Biochemist: The starting design is a nanobody against an MmcQ/YjbR family DNA-binding protein from an unclassified Mumia, both numbered sequentially.

Target: MAVIDDVRSLGSELERSYEVYVRGRLKFRVKQIVYVAFSLDERVMGFGFPKEERAGLVASAPNTFHLPSESDMRFSWVHADLAALDPREARELVVDAWRMVVPQKVSRAYDLIHPHGPG

Nanobody: QVQLQESGGGLVAAGGSLRLSCAASGNNLSIIDGGWYRQAPGKERELVASIDWFGETEYADSVKGRFTISRDNAKNTVYLAMASLKPEDTAVYYCAAEVVISGSGPGDLLFGIDYWGQGTQVTVSS

The two are predicted to dock like this:
Amino acid sequence: MAVIDDVRSLGSELERSYEVYVRGRLKFRVKQIVYVAFSLDERVMGFGFPKEERAGLVASAPNTFHLPSESDMRFSWVHADLAALDPREARELVVDAWRMVVPQKVSRAYDLIHPHGPG
Amino acid sequence: QVQLQESGGGLVAAGGSLRLSCAASGNNLSIIDGGWYRQAPGKERELVASIDWFGETEYADSVKGRFTISRDNAKNTVYLAMASLKPEDTAVYYCAAEVVISGSGPGDLLFGIDYWGQGTQVTVSS
């Protein structure tokens, strides 16, 4: 079962990434792009995810993954209950969301340093 | 381009109620975190209530049980229902929200910027 502390360090360790709290809620950003956001109680993680693939993700584990509200479907975004993830799954989701917001050369540099993923 | 417009302030008798609204104007946007702050003369601005993208709320102790924050995602609007108002609630109330906007980059990424409204006066008479 994942908790926010399984992914928290990635928010500052991934290249170009930083953490910010807004009204008590933690977010990971590159420049002004929010690629991960947490609920106030830190049990729900929102993360960047391709719009074309998210219906399949939710269908594969509907107790874990949830679509955003109807008005927010325009964004490449999904919600997950952290407790329903393994810590490695949670870290992989964060890294993959980060890949969407950095240049390919930055993403590929990460692969050279982490050939087996985020651990 | 994004503006937060507060409405619903005014003069009300003690024990009365008001409902504040904060609407975000613009295209292809959502409020992800919203909050109401207040500032009385000679005091620092304080967070009164907040609501996140996931619907979780937080309140200042001074307003718990009397105020309710809510949101309507389709209207990009955050509300503050204020009941059992006291003279101590007299202040300028400000809406603030982190707004995400799609379309500046590939894949409808979430560009998050924090915006503030101009404020609306709430005056509670004894």

How does it sit?

Structural biologist: CDR1 meets the target's Asp72 and Arg74, CDR2 lies across its strands near Arg25, and CDR3 runs along its Gln32 to Val34. All structures and binding outcomes here are computed, not measured. Each variant builds on the best design so far, the reference.

Biochemist: What about alanine in place of both Gly34 and Gly112, with glutamate in place of Trp53?

Structural biologist: Gly34 grazes the target's Arg23, Gly112 makes a backbone hydrogen bond with its Gln32, and Trp53 contacts its Asp72 and Trp77. This variant is predicted to strengthen binding and becomes the reference. The alanines keep the glycines' contacts. Glu53 hydrogen-bonds to target Trp77 and His79, perhaps outweighing repulsion from Asp72, though its contribution isn't isolated.

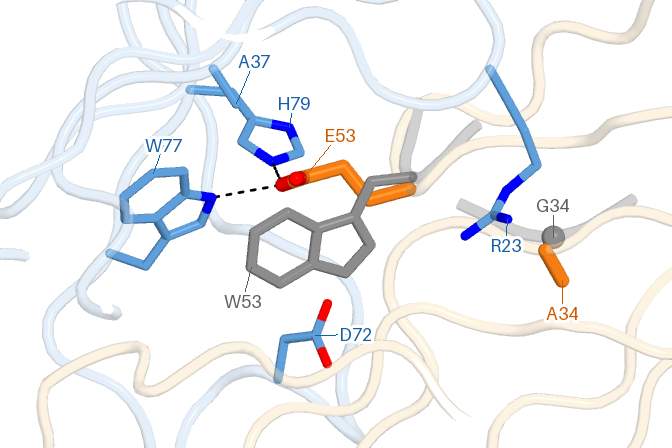
Glutamate in place of Trp53 and alanine in place of Gly34, with old side chains gray, new ones orange, and target Arg23, Asp72, Trp77 and His79 blue. Each close-up shows one of several predicted models, with close polar atoms joined by dashes; the text goes by what most predictions agree on, which may be fewer bonds.

Biochemist: And arginine in place of Asn28, threonine in place of Gly35 and tyrosine in place of Ser50?

Structural biologist: Asn28 skims target Arg74 and Gly35 skims Arg23, while Ser50 touches Arg23 and hydrogen-bonds to Arg25. The modelled interaction gets much weaker, with no reliable pose. Larger side chains may crowd the space around Arg23.

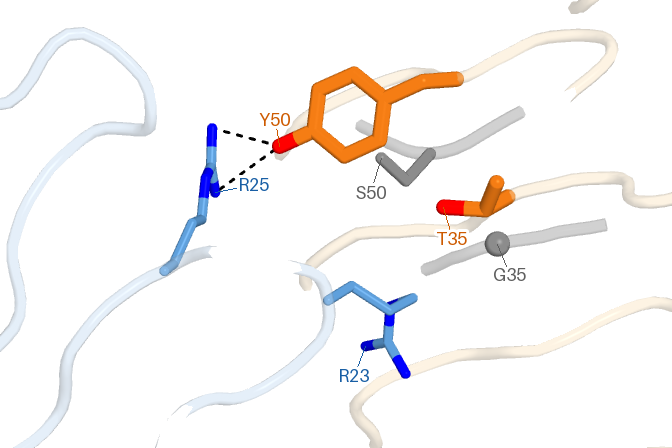
Tyrosine in place of Ser50 and threonine in place of Gly35, by target Arg23 and Arg25.

Biochemist: Serine in place of Thr57, and asparagine in place of Leu110?

Structural biologist: Thr57 brushes target Arg25 and Leu40. Leu110 pairs backbones with target Val34 and rests against it, Phe75 and Trp77. The variant underperforms in silico. Asn110 keeps only Phe75, suggesting a short polar group suits this hydrophobic patch poorly.

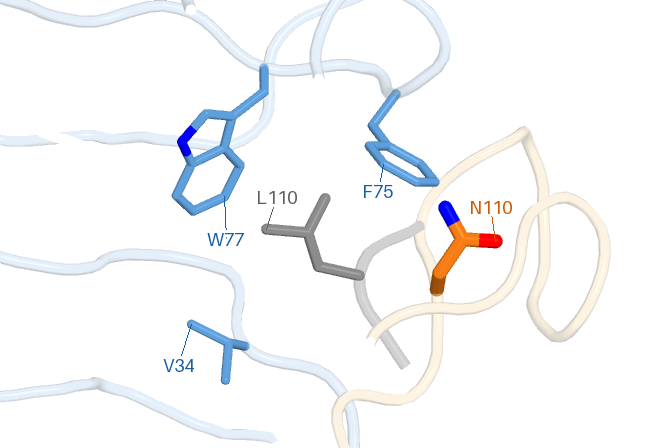
Asparagine in place of Leu110, by target Val34, Phe75 and Trp77.

Biochemist: Take isoleucine in place of Leu29, glycine in place of Ser30, leucine in place of Gly35 and serine in place of Ala97.

Structural biologist: Leu29's backbone bonds to target Arg74, and Ser30 hydrogen-bonds to Ser71, Asp72 and Arg74. Gly35 and Ala97 graze Arg23. This is expected to be a far weaker binder, without a dependable placement. Losing Ser30's hydroxyl or enlarging Gly35 could explain it.

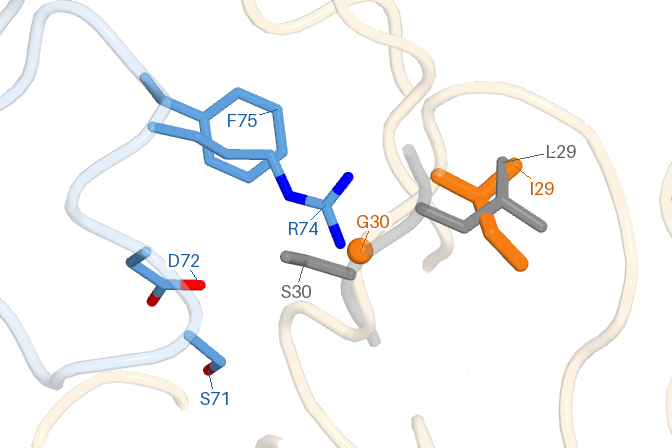
Glycine in place of Ser30 and isoleucine in place of Leu29, by target Ser71, Asp72 and Arg74.

Biochemist: How about leucine in place of Ile32, glutamate in place of Asp33, serine in place of Ala97 and phenylalanine in place of Leu109?

Structural biologist: Ile32 brushes target Lys27, Asp33 forms a salt bridge with it, and Ala97 skims Arg23. Leu109 nestles against target Ile33, Met100 and Val101. Predicted binding is about unchanged, so the reference stays. Glu33 bridges to Arg23 instead and Phe109 keeps leucine's partners, apparently like-for-like trades.

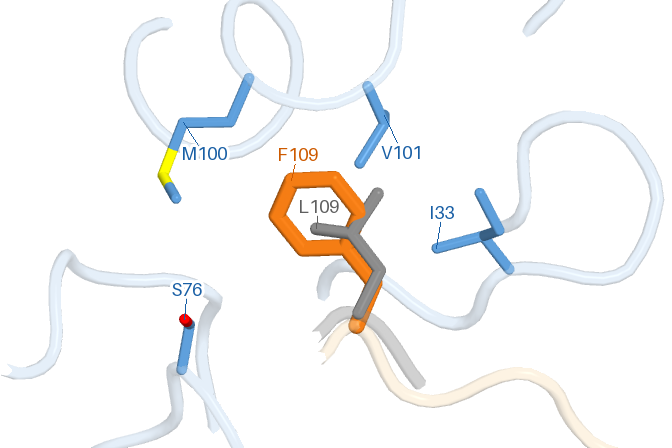
Phenylalanine in place of Leu109, by target Ile33, Met100 and Val101.

Biochemist: Glycine in place of Asn28, with serine in place of Asp52?

Structural biologist: Asn28 is marginal to target Arg74, whereas Asp52 ion-pairs with Arg25. The pair is predicted to weaken binding. Ser52 loses that bridge, and although the binder's Asp33 and Glu53 now pair with Arg25, they seemingly don't compensate.

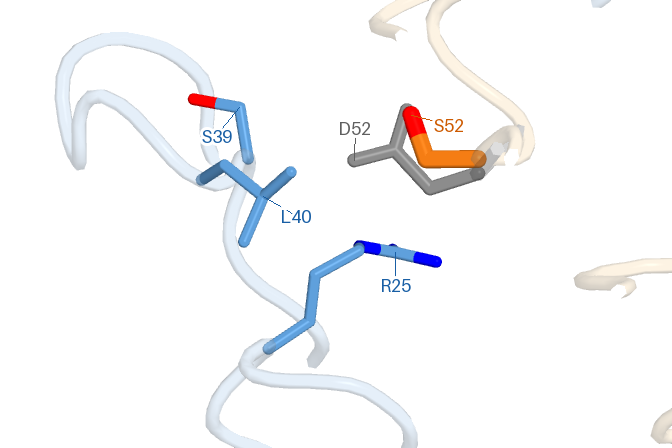
Serine in place of Asp52, by target Arg25, Ser39 and Leu40.

Biochemist: Phenylalanine in place of Leu29, and tyrosine in place of Phe111?

Structural biologist: Leu29 has its backbone bond to target Arg74, and Phe111 lightly touches Gln32 and Ile33. The modelled interaction gets weaker. Tyr111 leans on target Ile33, but the Arg74 bond goes and the binder's Phe54 and Leu110 lose some packing, which may be the cost.

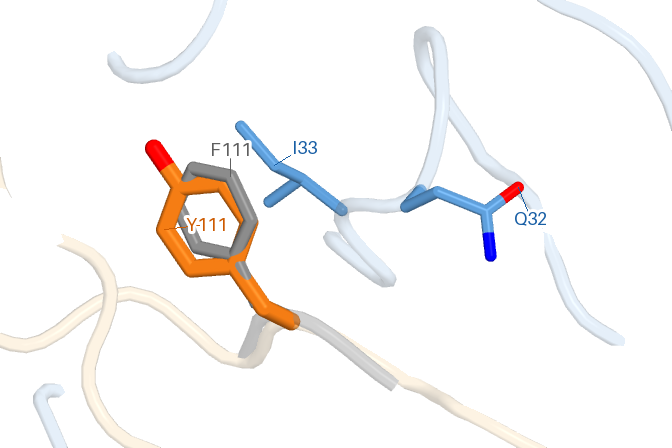
Tyrosine in place of Phe111, by target Gln32 and Ile33.

Biochemist: What of valine in place of Leu109 and arginine in place of Leu110?

Structural biologist: Those leucines cover the target's Ile33, Met100 and Val101, and its Val34, Phe75 and Trp77, respectively. The variant performs about the same in silico and isn't kept. Val109 loses Met100. Arg110 approaches the like-charged target Lys27 but keeps the Val34 backbone bond and both aromatic contacts, probably because its long stem can mimic leucine.

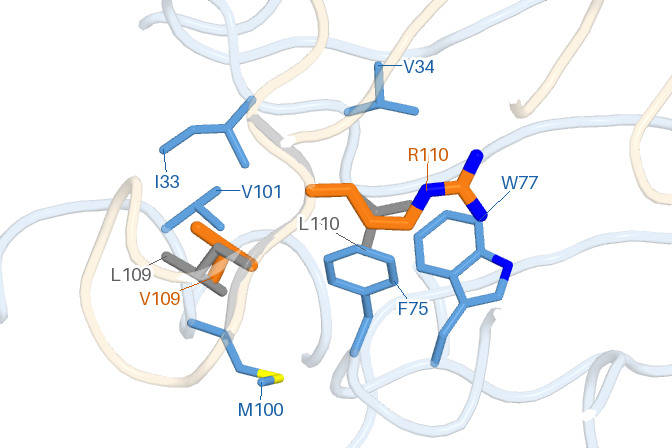
Arginine in place of Leu110 and valine in place of Leu109, by target Ile33, Val34, Phe75 and Trp77.

Biochemist: Consider glutamate in place of Asp52, glycine in place of Glu53, methionine in place of Phe54 and tyrosine in place of Asp108.

Structural biologist: Asp52 and Asp108 form salt bridges with target Arg25 and Lys51, and Glu53 bonds to Trp77 and His79. Phe54 fills a pocket including target Ala37, Phe38, Val44, Gly46 and His79. Predicted binding weakens sharply, and no convincing pose emerges. With so much disturbed, no single cause stands out.

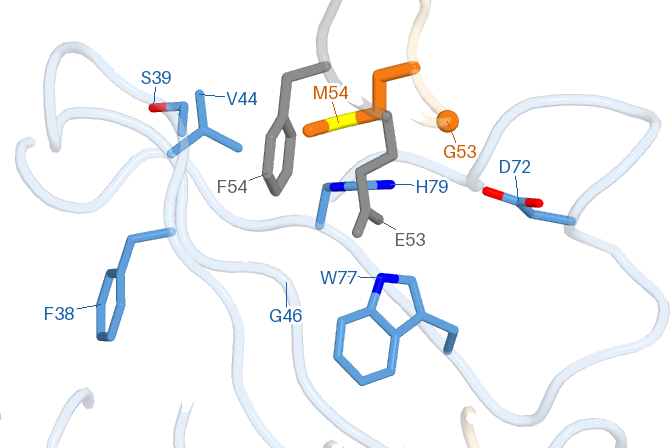
Methionine in place of Phe54 and glycine in place of Glu53, by target Phe38, Val44, Trp77 and His79.

Biochemist: Threonine in place of Phe54, plus aspartate in place of Ala96?

Structural biologist: Phe54 occupies that pocket, and Ala96 just reaches target Arg23. The variant badly underperforms in silico, its placement uncertain. Threonine probably can't replace the ring's packing, though Asp96 could also disturb the nanobody's fold.

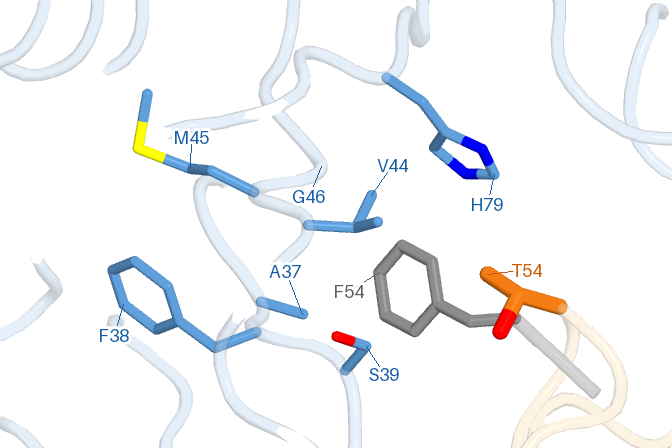
Threonine in place of Phe54, by target Ala37, Phe38, Val44 and His79.

Biochemist: Tryptophan in place of both Asp33 and Gly35, tyrosine in place of Glu98 and histidine in place of Val100?

Structural biologist: Asp33 pairs with target Lys27, and Glu98 with Lys27 and Arg29. Gly35 grazes Arg23, and Val100 touches Phe75. A much weaker binder is expected, with no trustworthy pose. Bulky rings replacing acids likely suit this basic surface poorly.

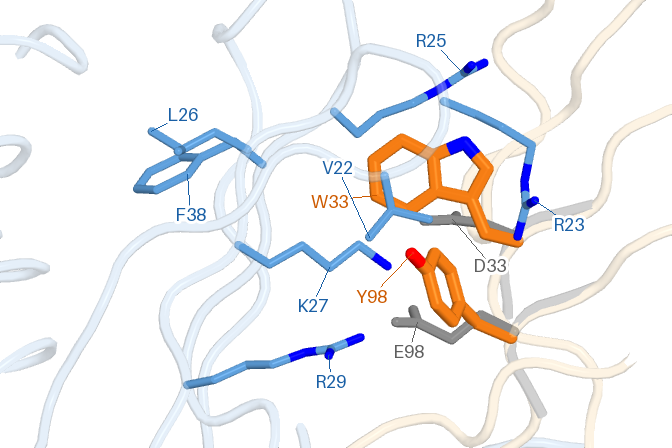
Tryptophan in place of Asp33 and tyrosine in place of Glu98, laid onto the reference pose by target Arg23, Lys27 and Arg29.

Biochemist: Glutamate in place of both Leu29 and Ser50, with tyrosine in place of Phe54?

Structural biologist: Leu29 bonds to target Arg74, Ser50 to Arg25, and Phe54 sits in its pocket. These are predicted to weaken binding greatly, leaving the pose unresolved. The pocket may lack room for a hydroxyl, but either glutamate could be responsible.

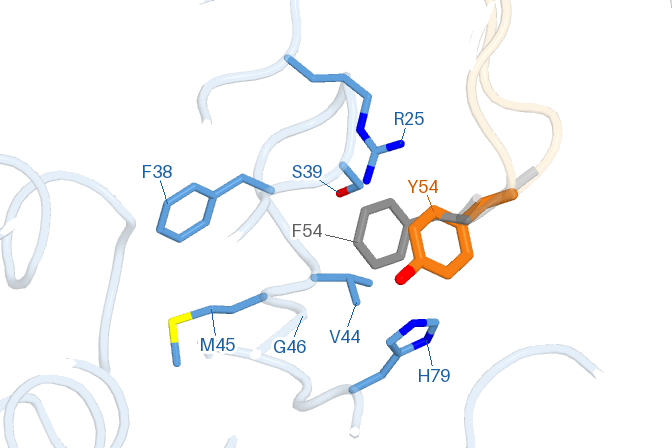
Tyrosine in place of Phe54, by target Phe38, Val44, Gly46 and His79.

Biochemist: Threonine in place of Leu29, alongside asparagine in place of Leu110?

Structural biologist: Both leucines make backbone bonds, to target Arg74 and Val34 respectively. The modelled interaction gets weaker. Thr29 keeps its bond, whereas Asn110 loses its own and the aromatic contacts, again implicating asparagine.

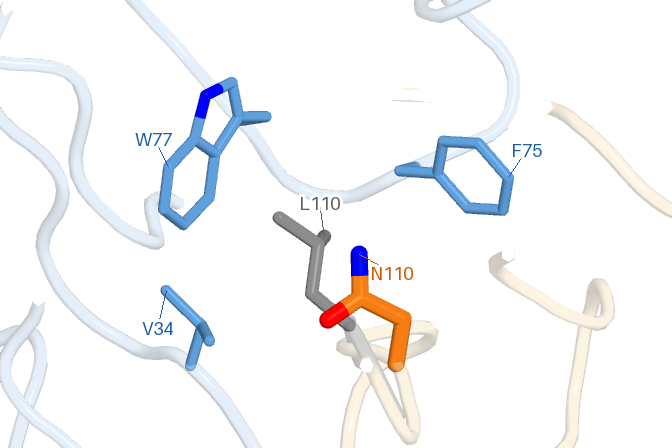
Asparagine in place of Leu110, by target Val34, Phe75 and Trp77.

Biochemist: Histidine in place of Ile51, proline in place of Ala96, glutamate in place of Asp108 and asparagine in place of Leu109?

Structural biologist: Ile51 and Ala96 skim target Arg25 and Arg23. Asp108 engages Lys51 and the Ser76 backbone, and Leu109 meets Ile33, Met100 and Val101. This underperforms heavily in silico. Glu108 keeps only the salt bridge, Asn109 only Ile33, and CDR1 sheds hydrogen bonds, suggesting a widely loosened fit.

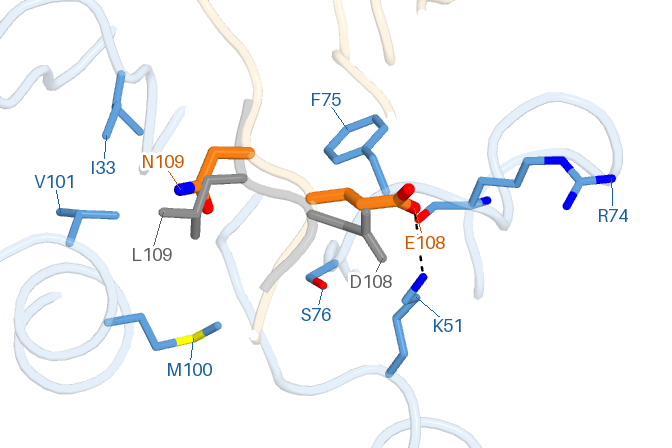
Glutamate in place of Asp108 and asparagine in place of Leu109, by target Ile33, Lys51, Ser76 and Met100.

Biochemist: Alanine in place of Val100, and methionine in place of Leu109?

Structural biologist: Val100 touches target Phe75, and Leu109 lies against Ile33, Met100 and Val101. This is expected to be a stronger binder and becomes the reference. Ala100 retains Phe75. Met109 trades Ile33 for target Tyr35 and Gly48, while the binder's Pro106 picks up Ile33. Methionine's flexible chain may reach deeper, though the substitutions aren't separated.

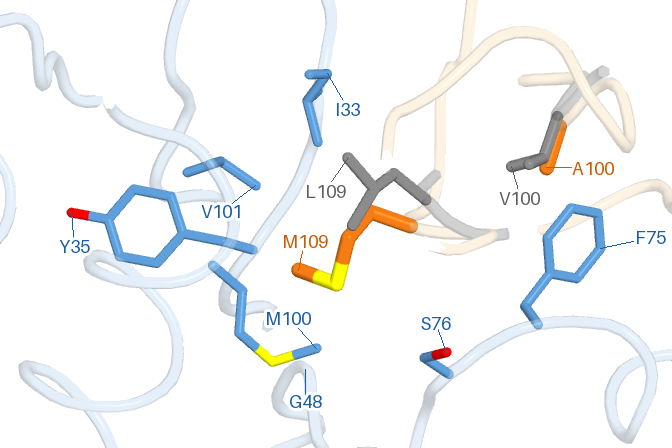
Methionine in place of Leu109 and alanine in place of Val100, by target Tyr35, Gly48, Phe75 and Met100.

Biochemist: Phenylalanine in place of Glu56, with methionine in place of Asp108?

Structural biologist: Glu56 hydrogen-bonds to target Arg25 and the Leu40 and Asp41 backbones, and Asp108 pairs with Lys51. The modelled interaction gets far weaker. Phe56 offers only packing, Met108 forfeits the salt bridge, and the binder's Ser50 and Asp52 lose their bonds to Arg25. Those polar links probably matter more than added hydrophobic surface.

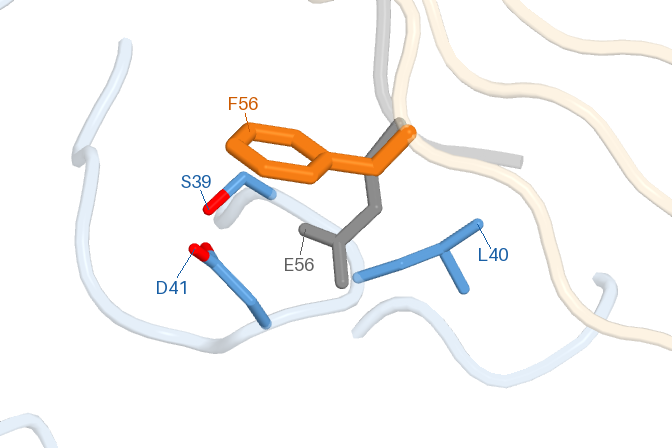
Phenylalanine in place of Glu56, by target Ser39, Leu40 and Asp41.

Biochemist: Proline in place of Asp52, asparagine in place of Phe54, aspartate in place of Glu98 and glycine in place of Ser102?

Structural biologist: Asp52 pairs with target Arg25, Phe54 fills the pocket, Glu98 bridges Lys27 and Arg29, and Ser102 touches Arg74 and Phe75. The set is predicted to weaken binding severely, with no credible pose. Removing both the CDR2 charge and the ring is a plausible cause.

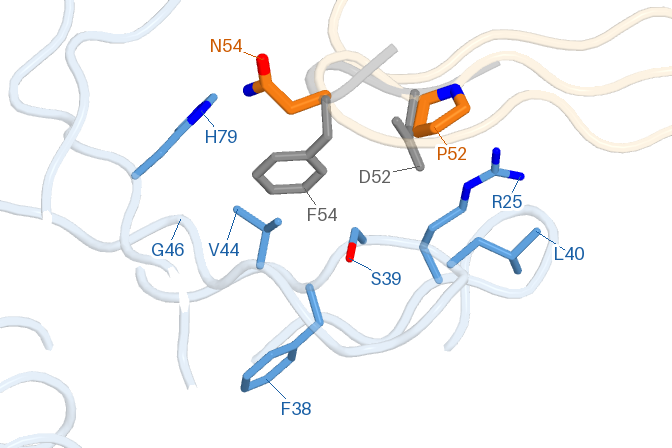
Asparagine in place of Phe54 and proline in place of Asp52, laid onto the reference pose by target Arg25, Phe38 and His79.

Biochemist: Asparagine in place of Ser30, alanine in place of Ser102, isoleucine in place of Leu110 and glutamate in place of Asp114?

Structural biologist: Ser30 bonds to target Ser71 and Asp72, Ser102 touches Arg74 and Phe75, Leu110 meets Val34, Phe75 and Trp77, and Asp114 pairs with Arg23. The variant outperforms the reference in silico and replaces it. Asn30 keeps serine's bonds and adds Phe75, while Ala102 retains only Arg74. Ile110 preserves the backbone bond and aromatic contacts, and Glu114 the salt bridge. These modest shifts don't clearly explain the gain.

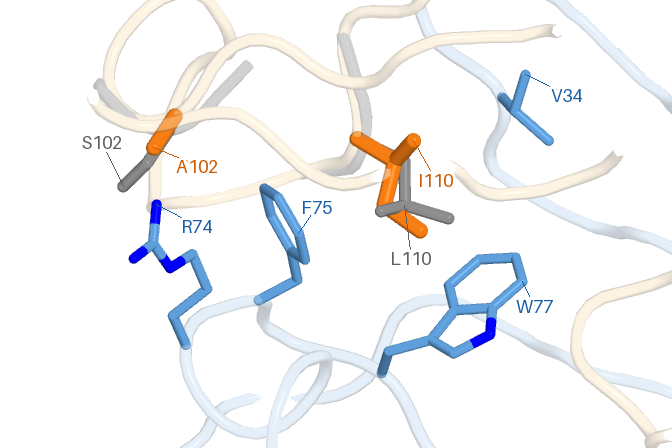
Isoleucine in place of Leu110 and alanine in place of Ser102, by target Val34, Arg74, Phe75 and Trp77.

Biochemist: Which design is best overall?

Structural biologist: That last variant, confidently placed and expected to be a far stronger binder than the start. It carries Asn30, Ala34, Glu53, Ala100, Ala102, Met109, Ile110, Ala112 and Glu114.

Final sequence: QVQLQESGGGLVAAGGSLRLSCAASGNNLNIIDAGWYRQAPGKERELVASIDEFGETEYADSVKGRFTISRDNAKNTVYLAMASLKPEDTAVYYCAAEVAIAGSGPGDMIFAIEYWGQGTQVTVSS

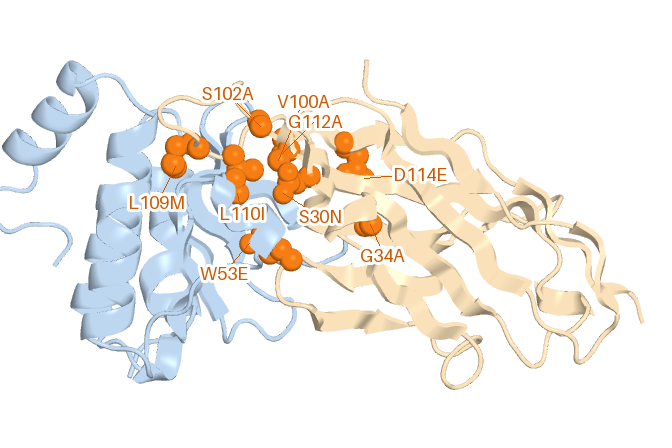
The final complex, target pale blue and binder pale orange, with side chains that differ from the start as orange spheres.

Biochemist: So what does this target want?

Structural biologist: The predictions favor acids at binder positions 33, 52, 98, 108 and 114, facing the target's Arg23, Arg25, Lys27, Arg29 and Lys51. They favor hydrogen-bonding side chains at 30, 50, 53 and 56, and phenylalanine at 54 for the pocket. Position 109 suits a hydrophobic side chain, with methionine in the best design, and 110 needs enough nonpolar surface to cover target Phe75 and Trp77 while its backbone pairs with Val34. They disfavor asparagine at 109 or 110, enlarging Gly35 or Ser50, and replacing Leu29, Asp52, Phe54 or Asp108, although each such substitution comes with others, so individual blame remains an inference.